# A helical minibinder on an RND efflux transporter subunit

The surface covered by this binder was a stretch of β-strands and neighboring loops, offering exposed backbone groups, aromatic rings and scattered charges. It belonged to the membrane fusion protein (MFP) subunit of an RND family efflux transporter from Spirochaetota.

Target sequence, possibly a single domain of the protein: MKHNRVMIVLMGAILITSCGQASKNKEQKSSKTDRQNQTTVFAVATTKAVKGQIRDYMALSGDIVASSTVDAYSDVAGKISKLFVSVGQRVQKDEPLAEVDPSRPGMTFNPGIVKAPITGTVVALPAQLGMTISQSVTVARLAGSGTLEVRTYVAERFISKMKVGLPVELTLDAFPGKVFYGQVRELSPTVDPASRTMEVRITVKNESNILKPGLFAKVKIITEEKTGVVKIPATAIVRRYGEQYVFTVETDPQDPARTIAKKRVVTAGILIDDQVEIRNGIEAGAEVVLRGQSLLEDGVQVRVVDTTAPLKTTY

Starting binder, 64 residues: QKKIFKKAVKEFKKFLKKLKKKGYSVNKSNEKYYDIDQKFRKKYKSKKIIKRMKKMFYRFLNDQ

Folding the sequences together gives this model.
């Protein structure tokens, strides 16, 4: 009955059960206060951890160039008597490029034919009609049509991520929605001291022959790719007190009616595009807190007020 | 000619200051660089300007 001082204080505002209900009720109040603190319910938004693919990459940009050029020479010295091609023209191996008249005053010889040394495109034509040339003078310069490369530059501090053979994806504004594929072919053995970059050369598959030297591309060099890994949105990770963890939403094993946030220390892996690989600490299908985690501690009661669709299983 | 080059360099310095203020990742910074490189190629039509901007950008990445 009545010596509830809190009761008396609270007859209008009933029971101030706080610290005021003094010695008799302090242990009870402390016990009830501890329970009430543990029954405070925090609102959270969640998503499901998925098992899927994740890939790390360097986003770069690069110029598309001919990977090699070959100069065509005449077998004979003489004057250019005919030109059969122009800059920009495609030619096949052995196609005539020019005719050279080796005749001299008092001597007549059959013309020499300068043939294309490779199938490709004429990118320079130094030879001009009527020009006197020797066997050492370039008649035409050809770029092989199936030998494009992309040249890109990697800042010095990221060189350790580069290896020959890495897969590459290219996209260009000129060809929206199309992805072109290549591989890292060569890493420069030296760093350019002026820019502090390493040049990276990439072979490019040009099966439809629509890529041209001189185009500028967005480059993704795939530096690591994993499948069958657990991943979550990166915003679910909490870092405090030198620990890295997530909160999972679970049923309290001591009270099936309670939903709690459980602290799970995690080992993170690849972090890319706001996704993070979880190498250890949670399993696929775990319900992880995506928003509201700053208010949480291990074991607090939560109410899920929003769910976000899981990450795609692909990268 | 010389004034145009100086204006381009000044404009690109503002771009780099913006990147630094935003604290973008390397990948995000490279994406933003692609966009401004395309814009500068159209606006200035100068290989010299593009070469200078490329050098400035990679120094910026290394200093991050």

All structures and binding effects described here were computed, and would need experiments to confirm them. Each variant was made from the parent sequence, meaning the best design up to that point.

## Helices 2 and 3 against the strands and loops

The first variant put proline in place of Val26 and glycine in place of Asn30, both in helix 2. Val26 had rested on target Phe158, while Asn30 lay against target Ala59 and Leu60 and hydrogen-bonded to the Ala59 backbone. With these mutations, the binder was predicted to bind worse. Pro26 still met Phe158, but Gly30 only grazed Ala59. Despite new contacts elsewhere, binder Asn27 lost its hydrogen bonds to the target backbone. Proline and glycine both tend to destabilize helices, which may have loosened this segment.

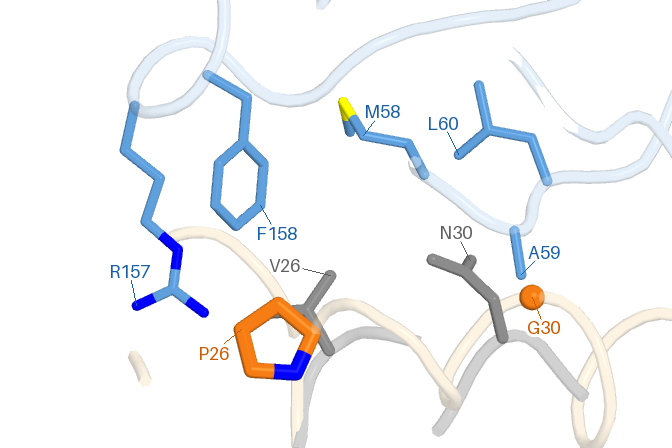
Proline in place of Val26 and glycine in place of Asn30 near target Ala59, Leu60 and Phe158, with old side chains gray, new ones orange and target residues blue. These views use one predicted model apiece and draw its polar contacts as dashes; the text goes by what most predictions agree on, which may be fewer bonds.

Next came asparagine in place of Asp37, which had touched target Phe216, and proline in place of Arg59, a helix 3 residue hydrogen-bonded to the backbone of target Ala194. Against the parent sequence, modelled binding was far weaker. No reliable bound arrangement emerged, plausibly because proline disrupted helix 3.

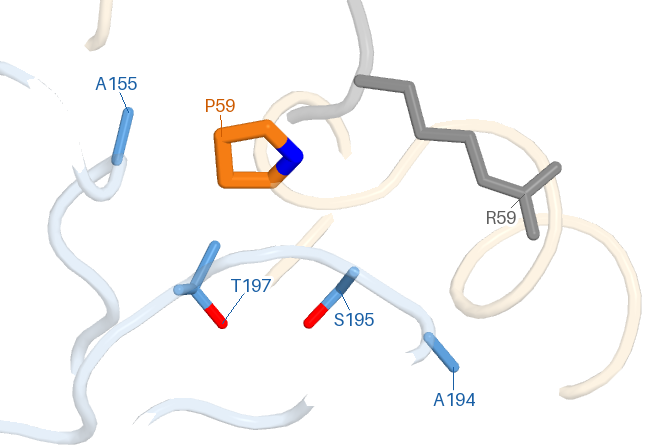
Proline in place of Arg59, overlaid on the parent's pose beside target Ala194 and Ser195.

Serine in place of Tyr33 was paired with arginine in place of Gln64. The helix 2 tyrosine had only brushed target Ser61, and the terminal glutamine had bonded through its backbone to target Arg157. These changes were expected to compromise binding severely. The complex could not be modelled with confidence; repulsion between the arginines and loss of the tyrosine's bulk were both possible causes.

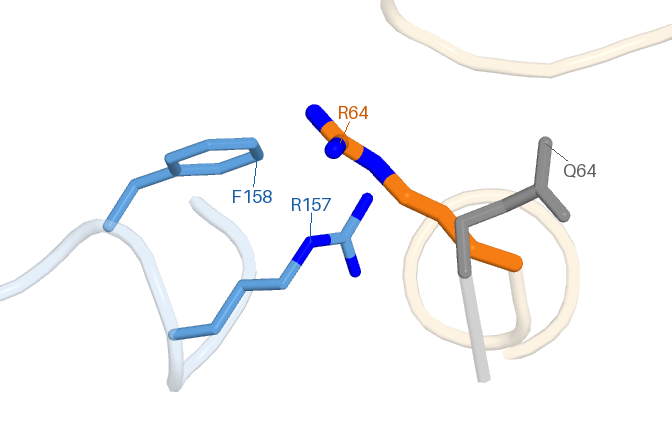
Arginine in place of Gln64, with target Arg157 and Phe158.

Within helix 3, phenylalanine in place of Tyr58 accompanied proline in place of Arg59. Tyr58 had nestled against target Tyr153 and Thr197, next to the arginine's bond to target Ala194. The predicted effect on affinity was strongly detrimental. The binder's placement was uncertain, as in the earlier Pro59 variant, so the cost of losing the tyrosine hydroxyl could not be separated out.

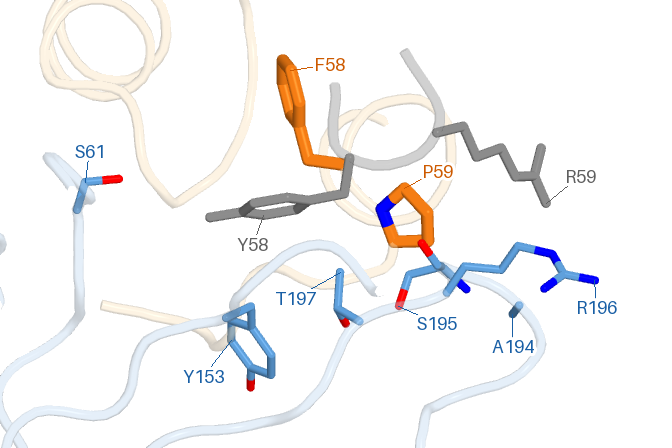
Phenylalanine in place of Tyr58 and proline in place of Arg59, overlaid on the parent's pose near target Tyr153, Ala194 and Thr197.

Another variant carried tryptophan in place of Asn27 and leucine in place of Arg59, the partner of target Ala194. Asn27 had lain along target Tyr57, Met58 and Ala59, hydrogen-bonding to the backbone of Tyr57 and Ala59. The binder ended up far worse in predicted binding, with no dependable docking position. A bulky indole probably could not reproduce the small amide's bonds to the strand.

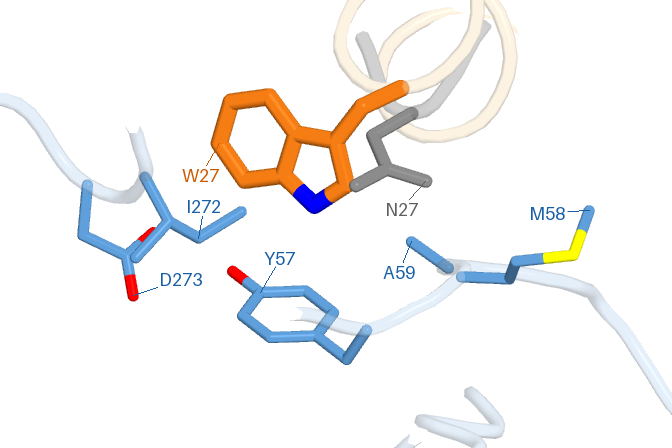
Tryptophan in place of Asn27, beside target Tyr57, Met58 and Ala59.

## Around target Phe216 and Asp63

Leucine in place of Arg59 returned, now with glutamine in place of Arg41. Arg59 had bonded to target Ala194, while Arg41, in helix 2, had formed a salt bridge with target Asp63 and leaned on target Phe216. Variant and parent were computed to bind about equally. Gln41 made no lasting contact, but Leu59 settled on target Ser195 and Arg196, and the backbone of binder Leu61 bonded to target Arg157. Neither arginine seemed essential, which implicated tryptophan in the preceding result. The parent sequence was retained.

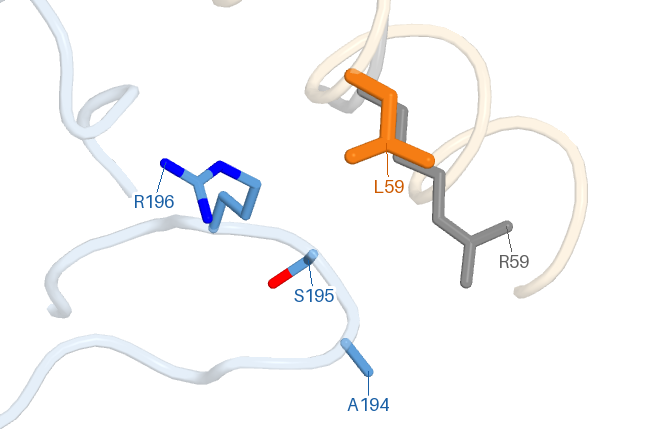
Leucine in place of Arg59, with target Ala194, Ser195 and Arg196.

Methionine in place of Tyr34 was combined with isoleucine in place of Arg59. From helix 2, Tyr34 had covered target Asp173, Phe216, Ala217 and Lys218, while Arg59 held the Ala194 backbone. Binding was expected to be essentially untouched, and the parent stayed. Met34 reached target Leu60, Ser61, Phe216 and Lys218, perhaps offsetting the faint contact made by Ile59 and the loss of binder Arg41's salt bridge.

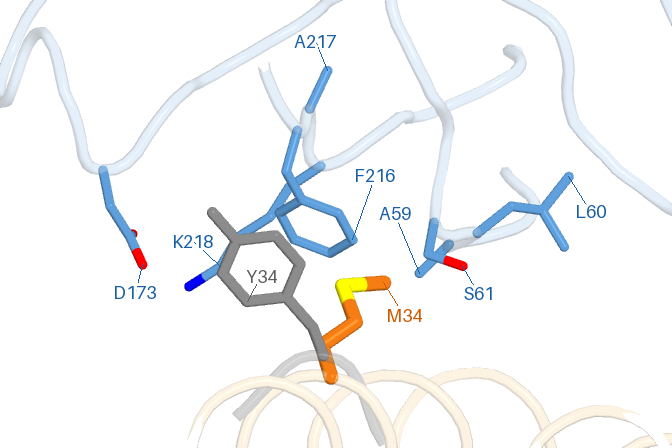
Methionine in place of Tyr34, among target Leu60, Ser61, Phe216 and Lys218.

Isoleucine in place of Tyr34 and lysine in place of Tyr58 changed the rings that had faced target Phe216 and Tyr153, respectively. The computed effect on affinity was highly detrimental. With no trustworthy complex to inspect, lost aromatic packing at either site was only a plausible explanation.

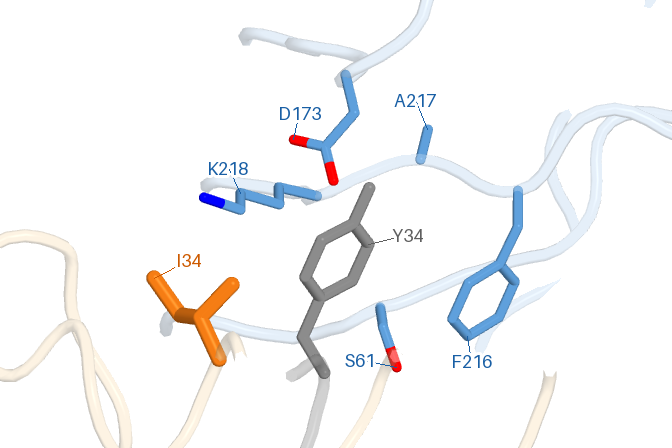
Isoleucine in place of Tyr34, overlaid on the parent's pose near target Ser61, Phe216 and Lys218.

The next mutations were histidine in place of Tyr34, on the target's Phe216 patch, and arginine in place of Lys54, a helix 3 residue that had paired with target Asp63 and touched target Tyr153. The binder came out with better predicted binding, and this variant became the parent sequence. His34 kept most of the tyrosine's packing and added a hydrogen bond to target Ser61. Arg54 preserved the lysine's contacts, and the backbone of binder Leu61 bonded to target Arg157. The new hydrogen bonds may have helped, although neither mutation was tested alone.

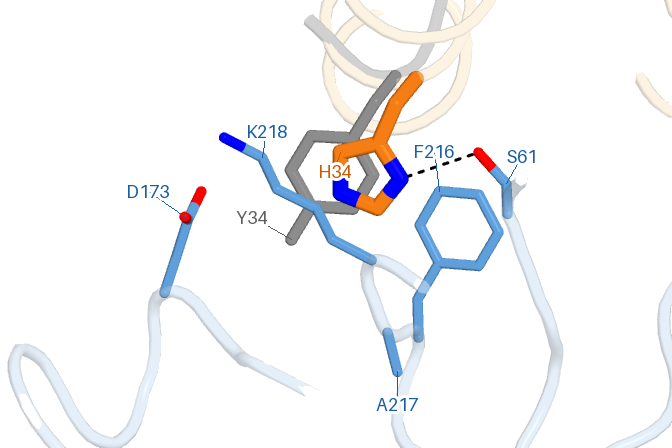
Histidine in place of Tyr34, with target Ser61, Phe216, Ala217 and Lys218.

## The binder's C-terminus and the central contacts

At the end of helix 3, glutamate went in place of Asn62 and threonine in place of the binder's Asp63. Asn62 had bonded to the backbone of target Glu156, Arg157 and Arg196, and the aspartate had formed a salt bridge with Arg196. Relative to its parent, the variant was predicted to bind far more weakly. Glu62 sat near the like-charged Glu156, Thr63 had no stable partner, and binder Arg59 lost its bond to target Ala194. Repulsion and lost polar pairing probably both contributed.

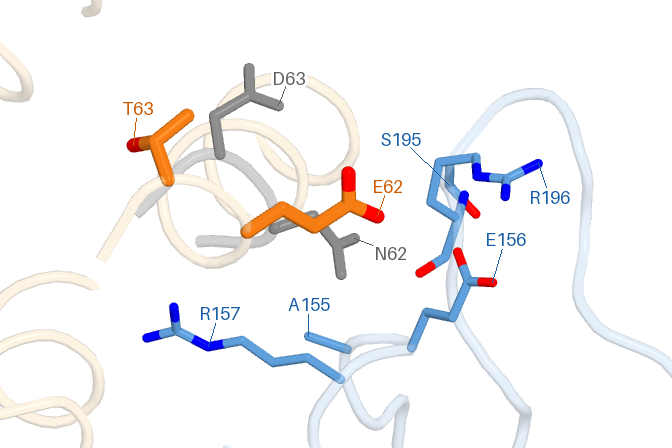
Glutamate in place of Asn62 and threonine in place of binder Asp63, near target Glu156, Arg157 and Arg196.

Serine in place of His34 and methionine in place of Gln64 altered residues that had bonded to target Ser61 and Arg157, respectively. Making both changes was expected to compromise binding. Both bonds survived, and binder Asp35 gained a salt bridge with target Lys218, but Ser34 no longer touched target Ala217. The histidine's ring may therefore have mattered, though a cost from methionine remained possible.

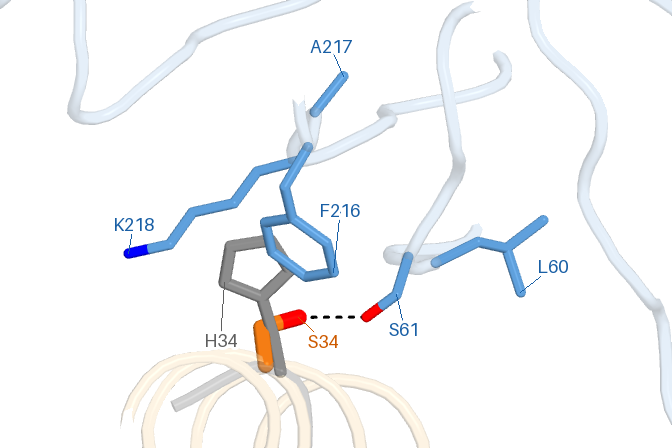
Serine in place of His34, beside target Ser61, Phe216 and Lys218.

Aspartate in place of Asn30 came with phenylalanine in place of Tyr58. In this parent, Asn30 had bonded to the backbone of target Ala59, and Tyr58 to that of target Tyr153. The modelled effect on affinity was severely detrimental, and no convincing complex formed. Each mutation removed a side-chain hydrogen-bond donor, so either could have left a target carbonyl unsatisfied.

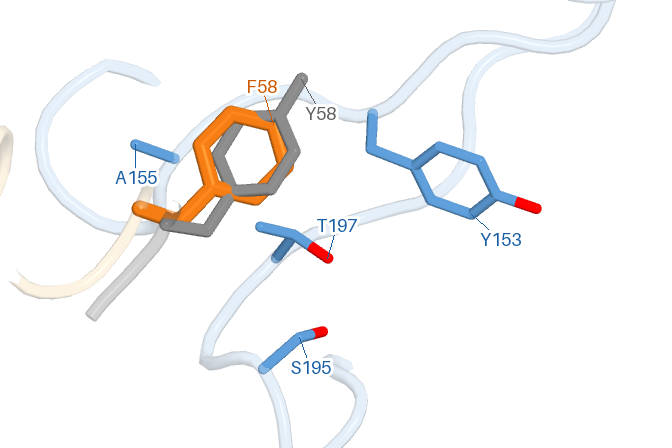
Phenylalanine in place of Tyr58, with target Tyr153, Ala155 and Thr197.

## The interface rim and the target's Ala194 loop

Glutamine in place of Arg41 was then joined by isoleucine in place of Lys55. Arg41 had engaged target Asp63 and Phe216, and Lys55, in helix 3, had lain against target Ala194 and Ser195. The binder ended up binding better in the prediction, and both mutations entered the parent sequence. Gln41 only skimmed Phe216, Ile55 kept the loop contacts, and binder Tyr58 lost its hydrogen bond. The contacts did not explain the gain, although a nonpolar side chain may have suited that loop better than lysine.

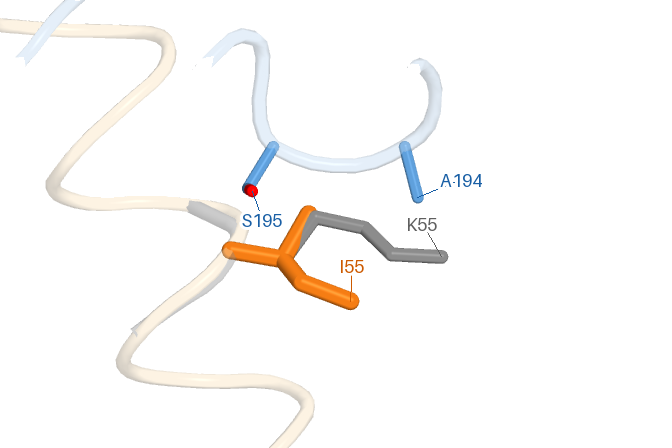
Isoleucine in place of Lys55, against target Ala194 and Ser195.

Threonine in place of Ser25, in a binder loop, and glutamine in place of Arg52, in helix 3, changed residues with no persistent target contact. Compared with the parent, computed binding was weaker. Neither new residue engaged the target, and binder Asn30 even regained contact with target Leu60, so the interface offered no clear reason.

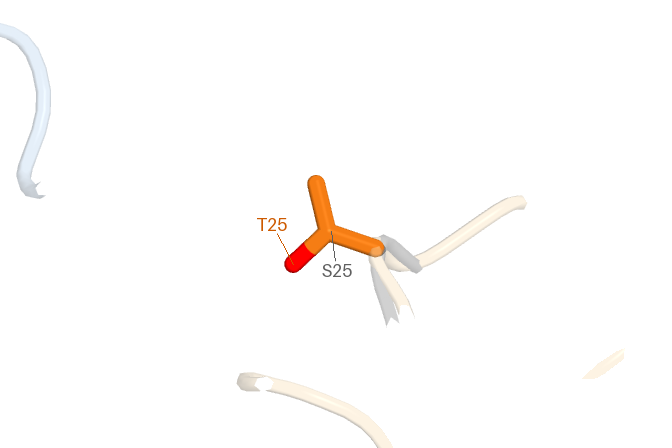
Threonine in place of Ser25, with no target residue near enough to draw.

## The strands bearing target Tyr153, Ala59 and Phe216

Tyrosine in place of Arg54 and alanine in place of Tyr58 followed. Arg54 had paired with target Asp63, and Tyr58 had rested on target Tyr153 and Thr197. These mutations were expected to impair binding greatly. Tyr54 touched target Ser61 and Tyr153 but could not form the salt bridge, while Ala58 reached only Thr197. A ring at position 54 apparently did not make up for the combined losses.

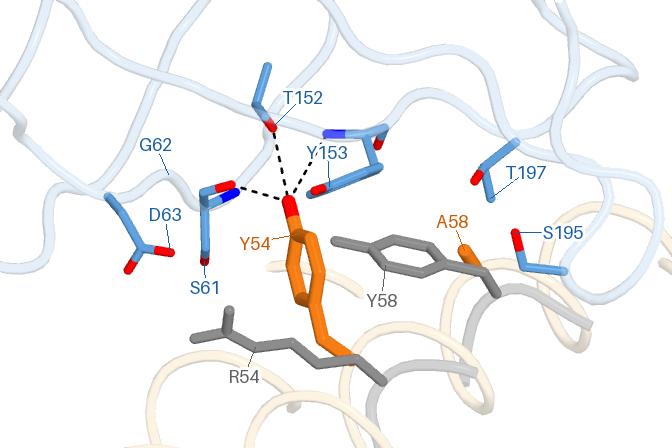
Tyrosine in place of Arg54 and alanine in place of Tyr58, near target Ser61, Asp63, Tyr153 and Thr197.

Leucine in place of Asn27 was tested with lysine in place of Gln64. Asn27 had bonded to the backbone of target Tyr57 and Ala59, and Gln64 to target Arg157. The predicted effect on affinity was very detrimental, and the binder could not be placed reliably. As in earlier variants, losing the amide at 27 or bringing positive charge near Arg157 could have been responsible.

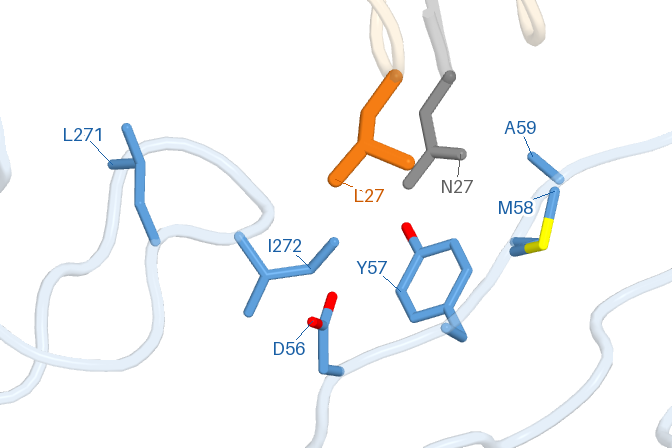
Leucine in place of Asn27, beside target Tyr57, Met58 and Ala59.

Tryptophan in place of Gln38, a helix 2 neighbor of target Phe216, was paired with histidine in place of Tyr58, which had contacted target Tyr153 and Thr197. The binder was predicted to bind about as well as before, and the parent was kept. Trp38 lay on Phe216, while His58 retained only Thr197. Histidine may have been an adequate substitute, or tryptophan may have masked its cost.

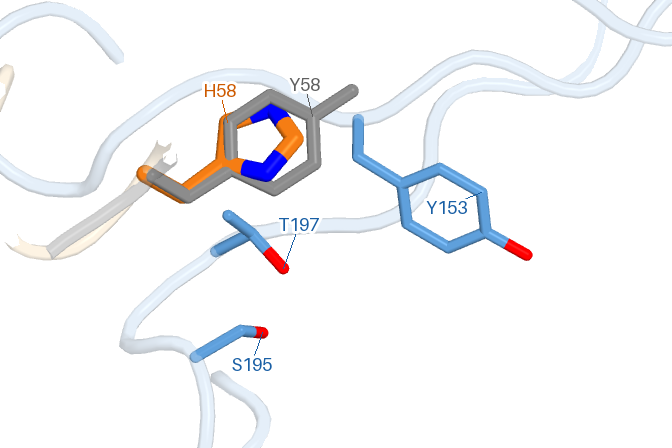
Histidine in place of Tyr58, with target Tyr153, Ser195 and Thr197.

## The interface as a whole

The best design carried histidine in place of Tyr34, glutamine in place of Arg41, arginine in place of Lys54 and isoleucine in place of Lys55. It was predicted to bind far better than the starting binder, with a confidently modelled interface.

Final sequence: QKKIFKKAVKEFKKFLKKLKKKGYSVNKSNEKYHDIDQKFQKKYKSKKIIKRMRIMFYRFLNDQ

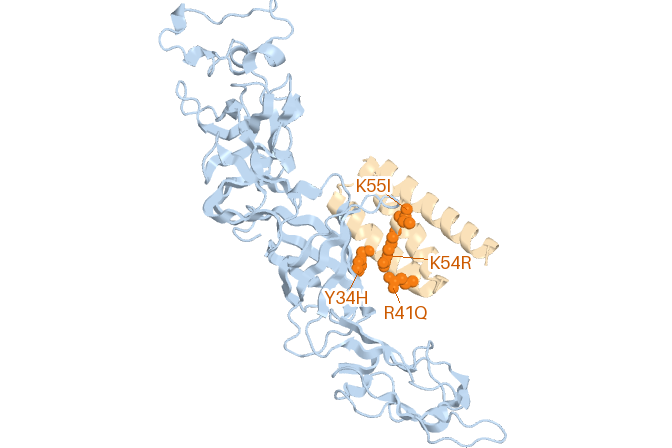
The final complex, with the target pale blue, the binder pale orange and the side chains that differ from the start as orange spheres.

On helix 2, the predictions favored asparagines at 27 and 30 to bond with the target's strand backbone, and histidine at 34 to combine packing on target Phe216 with a bond to target Ser61. On helix 3, they favored arginine at 54 opposite target Asp63, isoleucine at 55 against the target's Ala194 loop, and tyrosine at 58, with histidine a possible alternative. Binder Asn62 and Asp63 appeared worth keeping for the loops around target Glu156 and Arg196, whereas positions 41 and 59 did not require arginine.

The predictions disfavored proline or glycine in the contacting helices, hydrophobic replacements at 27, acids at 30 or 62, positive charge at 64, and phenylalanine, lysine or alanine at 58. Because the mutations always came in pairs, each single-position preference remained an inference.